Scientist: The target is an NAD(P)-binding domain-containing protein from an unclassified Rotaria.

Target sequence: MATATENIQGNIVILGATGATGLQLVEQALARGYRVTAPVRNLKKLKHIENKNLEVVQCDLMNPIDLAKHMKGRTAVLSALGYPGYTIWPITFYEDSIRSIVTAMRQANIKRFIGITSK

Starting binder: DYIYIDSYVFDIFFHDNNELLSYEISKDEDGEYSYALYYYSDDDYEEYDGDEEELKKLMYKILSENFPEEEAELIFDLFEIFMEAFSQ

Colleague: All the structures and effects on binding here are computed predictions, not measurements.

Scientist: What does the first step, F13Y/F82E/E84M in the binder, do?

Colleague: Predicted affinity falls sharply, and no reliable complex emerges. In the starting binder, Phe82 on helix 2 sits among the target's Leu25, Leu78, Ile114 and Ile116, where burying a charge is probably costly. But binder Glu84 also gives up its salt bridge to target Arg32, and Phe13 on binder strand 1 changes too, so the blame may be shared.

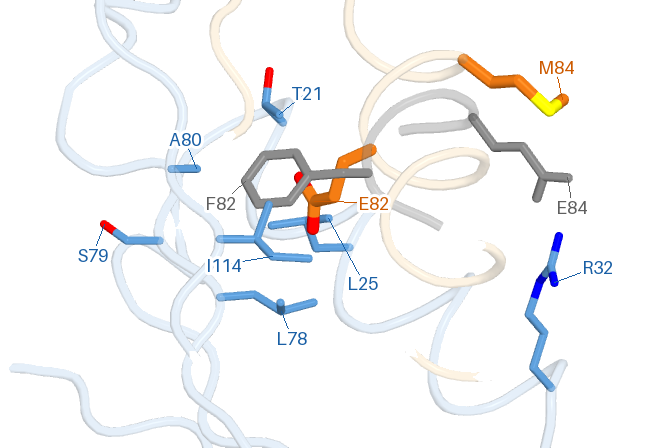
F82E/E84M laid onto the earlier pose near target Leu25, Arg32 and Ile114, with old side chains gray, new ones orange and target residues blue. In every panel, a dashed line is a polar contact in that particular model; the discussion ignores those that don't recur across predictions.

Scientist: Back on the starting sequence, what about I75V/F86Y?

Colleague: Predicted affinity is essentially unchanged, so the parent sequence stays. On binder helix 2, Val75 only grazes the target, as isoleucine does, and Tyr86 rests on target Ile116 just like phenylalanine. The added hydroxyl seems tolerated.

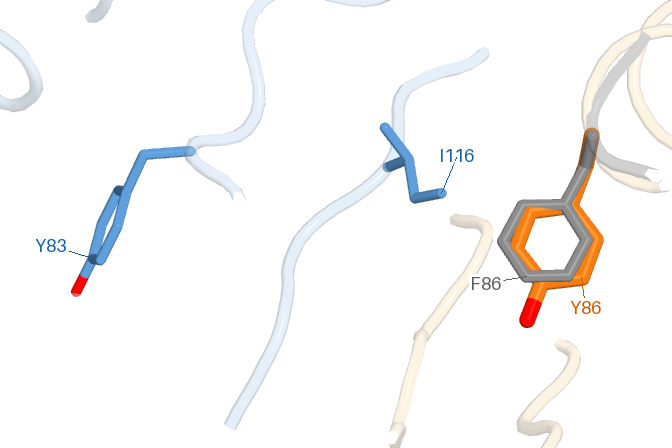
F86Y beside target Tyr83 and Ile116.

Scientist: And D6H/F67V?

Colleague: Predicted affinity increases, and this becomes the parent sequence. Binder position 6, on strand 1, only brushes target Lys119 before and after, while loop position 67 has no lasting contact. Binder Ile75 now settles against target Arg112, so the effect may be indirect; the edited residues' own contacts don't explain it.

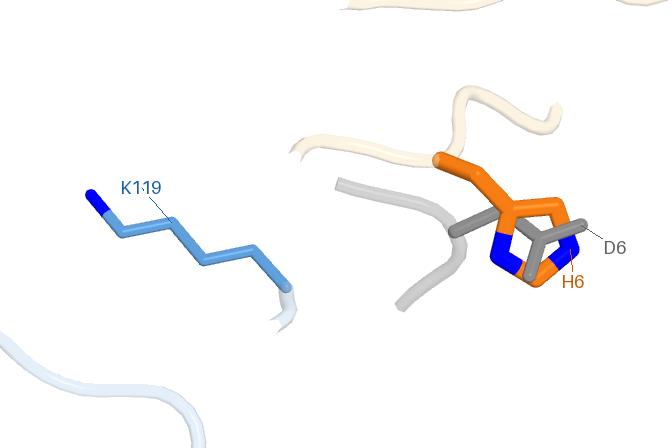
D6H beside target Lys119.

Scientist: How does N17A/E84K compare with that?

Colleague: The calculation is indifferent, and neither edit is kept. Ala17, in a binder loop, comes just within reach of target Trp89. Binder position 84 lies against target Gln28 as either glutamate or lysine, suggesting that its charge matters little.

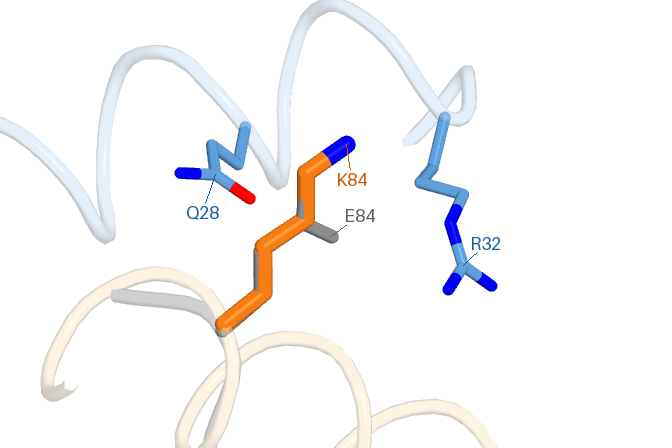
E84K near target Gln28 and Arg32.

Scientist: What happens with D77E/E84N, both on helix 2?

Colleague: Predicted affinity rises, and both join the parent sequence. Binder Glu77, though longer than aspartate, keeps the salt bridge to target Arg32 and the hydrogen bond to target Tyr34. Binder Asn84 adds a hydrogen bond to target Gln28, and binder Phe82 now reaches target Thr21. Amides make good hydrogen-bond partners, which may explain the gain, but neither edit is tested alone.

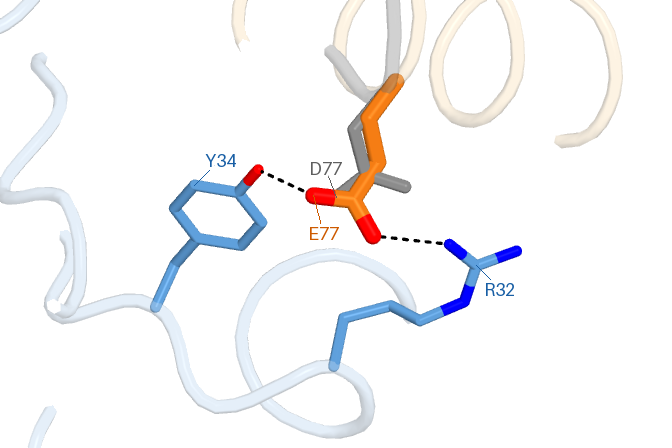
D77E with target Arg32 and Tyr34.

Scientist: What about L78F/F86L on the same helix?

Colleague: The pair is strongly disfavored by the calculation, which cannot place the binder with confidence. In the parent sequence, binder Leu78 fits against the target's Ile12, Tyr34 and Leu78, and a phenyl ring may be too bulky there. The binder also loses the Phe86 ring that covers target Ile116.

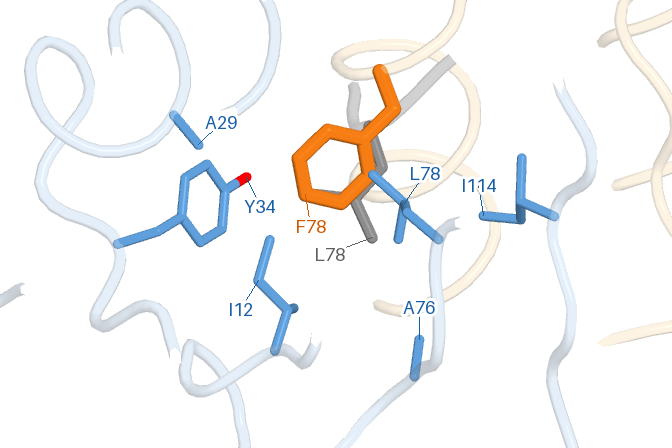
L78F among target Ile12, Tyr34 and Leu78.

Scientist: How does H15D/F82A fare?

Colleague: Predicted affinity decreases steeply. Binder Phe82 spans a largely hydrophobic pocket, from the target's helical Thr21 and Leu25 to its strand residues Leu78, Ile114 and Ile116. Alanine keeps only the Ile116 contact, probably leaving a cavity. Binder loop position 15 has little contact either way, so H15D is the less likely cause.

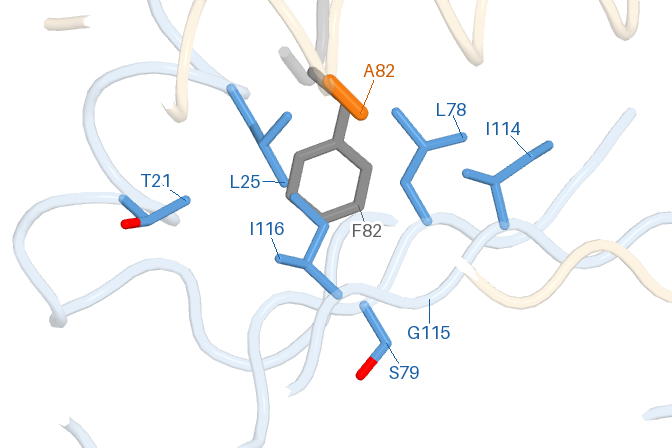
F82A among target Thr21, Leu25, Leu78 and Ile116.

Scientist: And F13I/E71T/F82A?

Colleague: Together they are expected to hurt badly. Binder Ala82 again holds only target Ile116. Binder Thr71, being uncharged, loses glutamate's salt bridge to target Arg112, and binder Ile13 keeps the backbone hydrogen bond to target Phe113 but leaves target Trp89. Each loss could contribute.

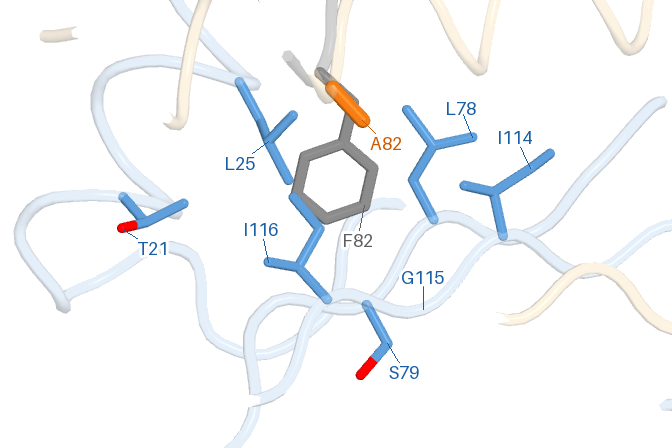
F82A with target Leu25, Ile114 and Ile116.

Scientist: What does S7T/F82A give?

Colleague: A large fall in predicted affinity. Thr7 on binder strand 1 preserves the backbone hydrogen bond to target Lys119, though not the packing, while binder Ala82 merely skims target Leu25 and Ile116. Binder Leu78 picks up target Ile114, which apparently cannot make up for the missing ring.

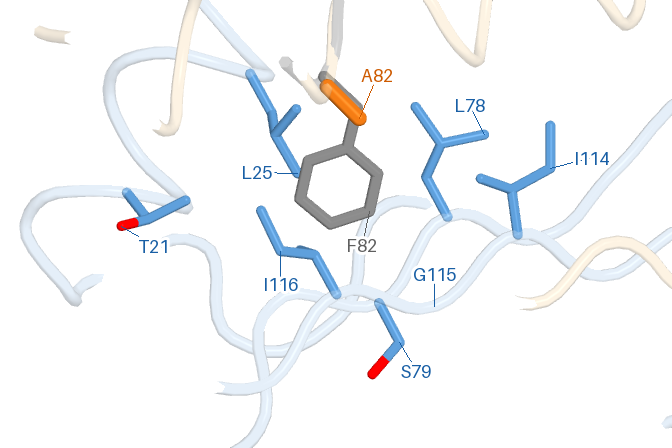
F82A near target Leu25, Ser79 and Ile116.

Scientist: What is the effect of I75Q/N84L?

Colleague: Predicted affinity decreases greatly. Binder Leu84 still meets target Gln28, but its hydrocarbon side chain cannot make asparagine's hydrogen bond. Binder Gln75 stays against target Arg112 but is more polar than isoleucine. Binder Leu78 also parts from target Leu78, and binder Phe82 from target Thr21, so the helix may sit less snugly.

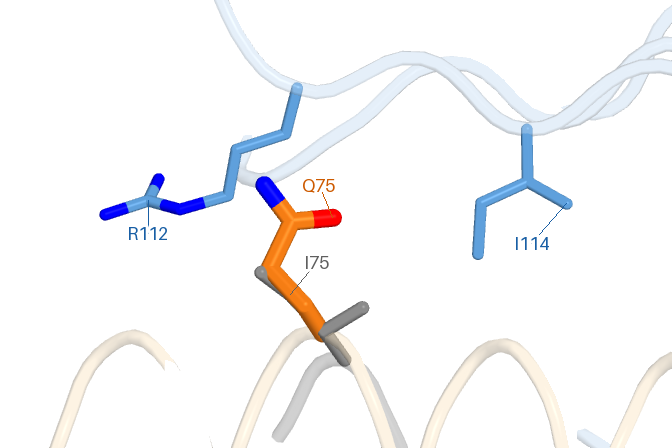
I75Q beside target Arg112 and Ile114.

Scientist: How about F13Y/F82A?

Colleague: The calculation heavily disfavors it. Binder Tyr13 stays on target Phe113 and trades target Trp89 for Ile91, and binder Tyr40 gains contact with target Ile88. Yet binder Ala82 leaves most of the pocket unfilled, the likeliest cause given the other steps sharing that edit.

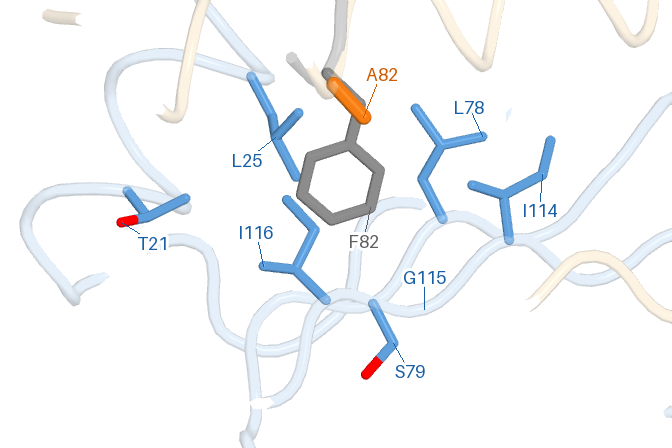
F82A facing target Leu78, Ile114 and Ile116.

Scientist: And F13W/F79M?

Colleague: Predicted affinity falls, though less drastically. Binder Trp13 retains its hold on target Phe113 but contacts target Val102 instead of Trp89, perhaps because the larger ring must sit differently. Position 79 on binder helix 2 hardly reaches target Ile114 either way, so any effect there may lie within the binder's fold. The contacts don't settle the cause.

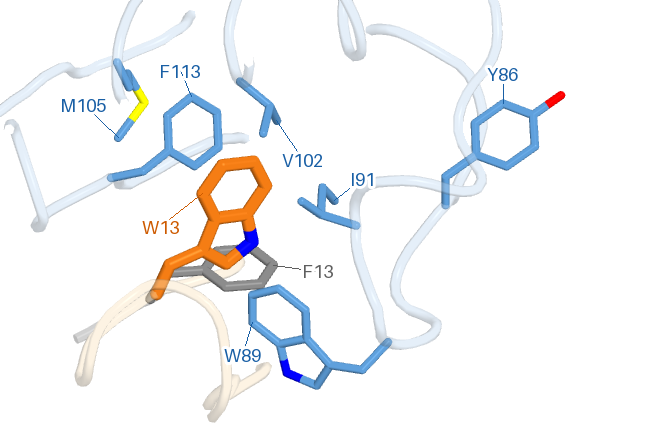
F13W among target Trp89, Val102 and Phe113.

Scientist: What comes of D11E/F79Y?

Colleague: This step is expected to hurt severely, and it yields no dependable pose. In the parent sequence, Asp11 on binder strand 1 pairs through its backbone with target Gly115, and binder Phe79 is marginal to the interface. Glutamate could in principle make the same bond, so the contacts don't explain why such conservative edits cost so much.

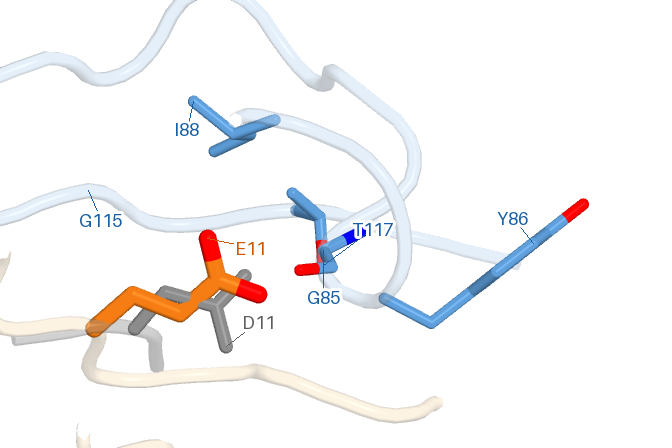
D11E near target Tyr86, Gly115 and Thr117.

Scientist: What about L20M/F82Y?

Colleague: Predicted affinity falls a long way, and the binder's placement becomes uncertain. Tyrosine would bring a hydroxyl into the pocket that binder Phe82 fills, possibly without room or a hydrogen-bond partner. Leu20, on binder strand 2, lies against target Ile88 in the parent sequence, and replacing it may matter too.

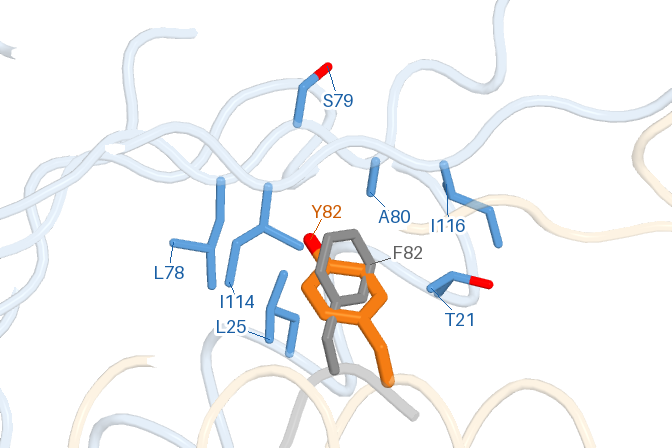
F82Y laid onto the earlier pose among target Leu25, Leu78, Ala80 and Ile116.

Scientist: How does D11G/F86L do?

Colleague: It is strongly disfavored by the calculation. Binder Gly11 loses the backbone hydrogen bond to target Gly115, and those from binder Ser7 and Val9 to target Lys119 and Thr117 go too. Glycine is flexible and a poor strand former, so it plausibly loosens the whole pairing. Binder Leu86 keeps target Ile116 and adds target Thr21, though it can't be cleared of blame.

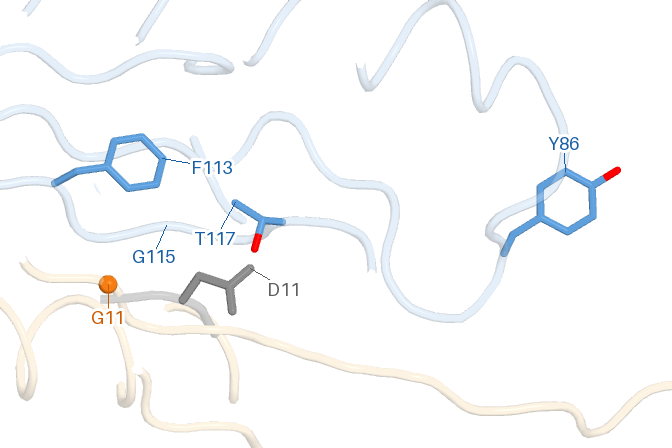
D11G beside target Phe113, Gly115 and Thr117.

Scientist: And V9S/F82A?

Colleague: There is a large decrease in predicted affinity. Binder Ser9 keeps the backbone pairing with target Thr117 and adds a hydrogen bond to it, but loses valine's contact with target Lys119. With binder Ala82 reaching only target Ile116, the new polar bond seems a poor exchange for the lost hydrophobic burial.

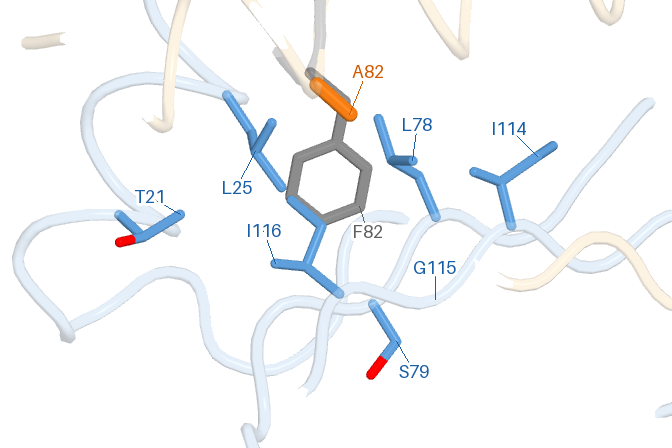
F82A with target Thr21, Leu25 and Ile116.

Scientist: What does S7T/F13L/L20Q do?

Colleague: Predicted affinity increases, and all three enter the parent sequence. Binder Thr7 and Leu13 preserve the backbone bonds and packing with target Lys119 and Phe113, respectively, although Leu13 no longer rests on target Trp89. Binder Gln20 leaves target Ile88 and lightly brushes target Thr87 and Trp89. Threonine's preference for strands may help, as may a polar residue at the interface's edge, but the contacts show no clear source for the gain.

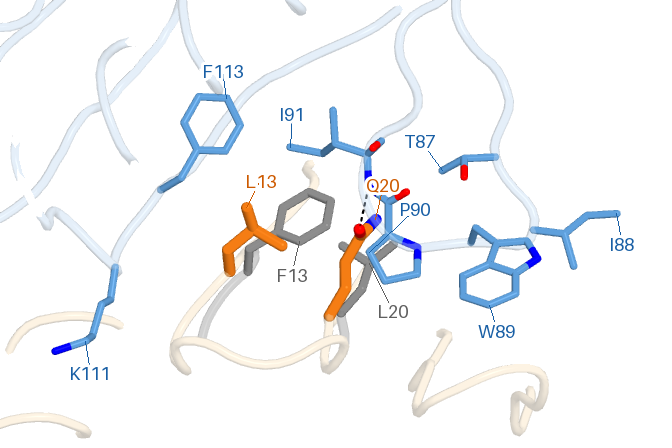
F13L/L20Q near target Thr87, Ile88, Trp89 and Phe113.

Scientist: From there, what about V9N/F14L/F86V?

Colleague: These edits are expected to hurt. Binder Asn9 still pairs with target Thr117 but loses valine's packing against target Lys119. Binder loop position 14 gives up a faint contact with target Lys111, while the smaller binder Val86 stays on target Ile116. Asparagine suits strands less well than valine, which may be part of the cost.

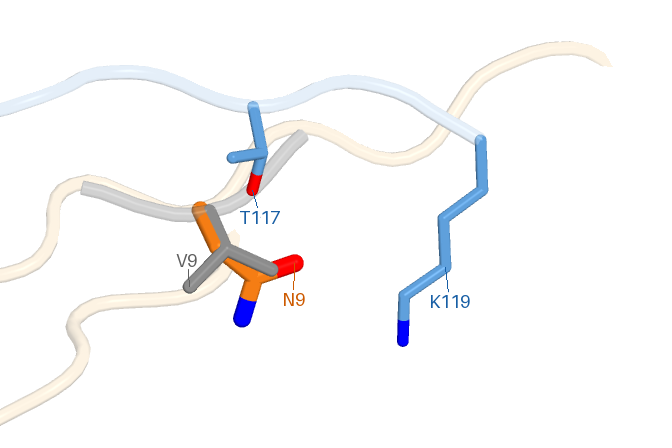
V9N beside target Thr117 and Lys119.

Scientist: And V9N/I75V?

Colleague: Predicted affinity falls sharply. Binder Asn9 again loses target Lys119, whereas binder Val75 remains against target Arg112. Since I75V is part of an earlier neutral step, suspicion rests on V9N, though the parent sequence differs and the contacts don't explain why this loss exceeds the previous one.

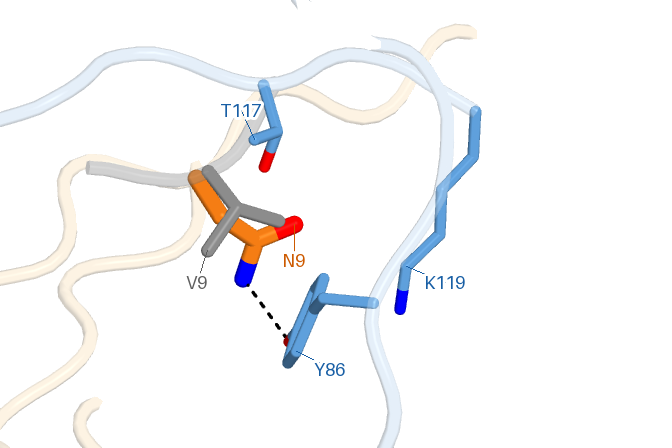
V9N near target Tyr86, Thr117 and Lys119.

Scientist: Which design comes out best overall?

Colleague: The one carrying D6H/F67V, D77E/E84N and S7T/F13L/L20Q. Its predicted affinity is far above that of the start, and its interface is modelled with confidence.

Final binder: DYIYIHTYVFDILFHDNNEQLSYEISKDEDGEYSYALYYYSDDDYEEYDGDEEELKKLMYKILSENVPEEEAELIFELFEIFMNAFSQ

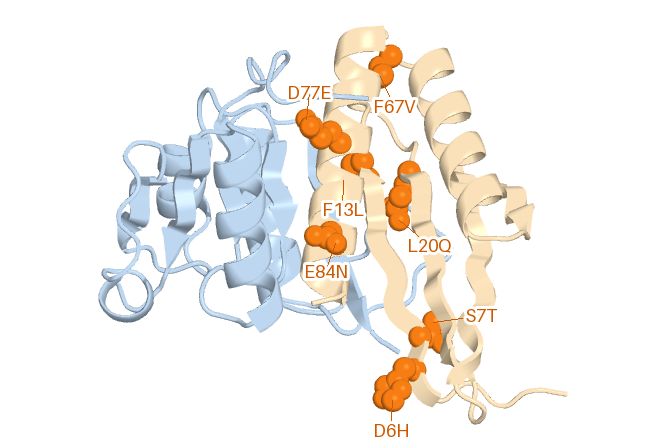
The final complex, with the target pale blue, the binder pale orange and side chains that differ from the start as orange spheres.

Scientist: So what does this target want from a binder?

Colleague: The predictions favor a paired strand and a closely fitted helix. Binder positions 7, 9, 11 and 13 make backbone hydrogen bonds to the target's Lys119, Thr117, Gly115 and Phe113. The favored combination has beta-branched threonine and valine at 7 and 9, aspartate at 11 and leucine at 13.

On the helix, they favor phenylalanine at 82 in the pocket lined by target Leu25, Leu78, Ile114 and Ile116, flanked by binder Leu78, Ile81 and an aromatic ring at 86. Polar partners surround that core: binder Glu24, Glu71 and Glu77 meet target Lys119, Arg112 and Arg32, and binder Asn84 hydrogen-bonds to target Gln28.

The disfavored designs suggest avoiding a small, charged or hydroxyl-bearing residue at binder position 82, extra bulk at 78, and poor strand formers at 9 or glycine at 11. Because every step combines edits, these preferences are inferences, and keeping Phe82 has the most support.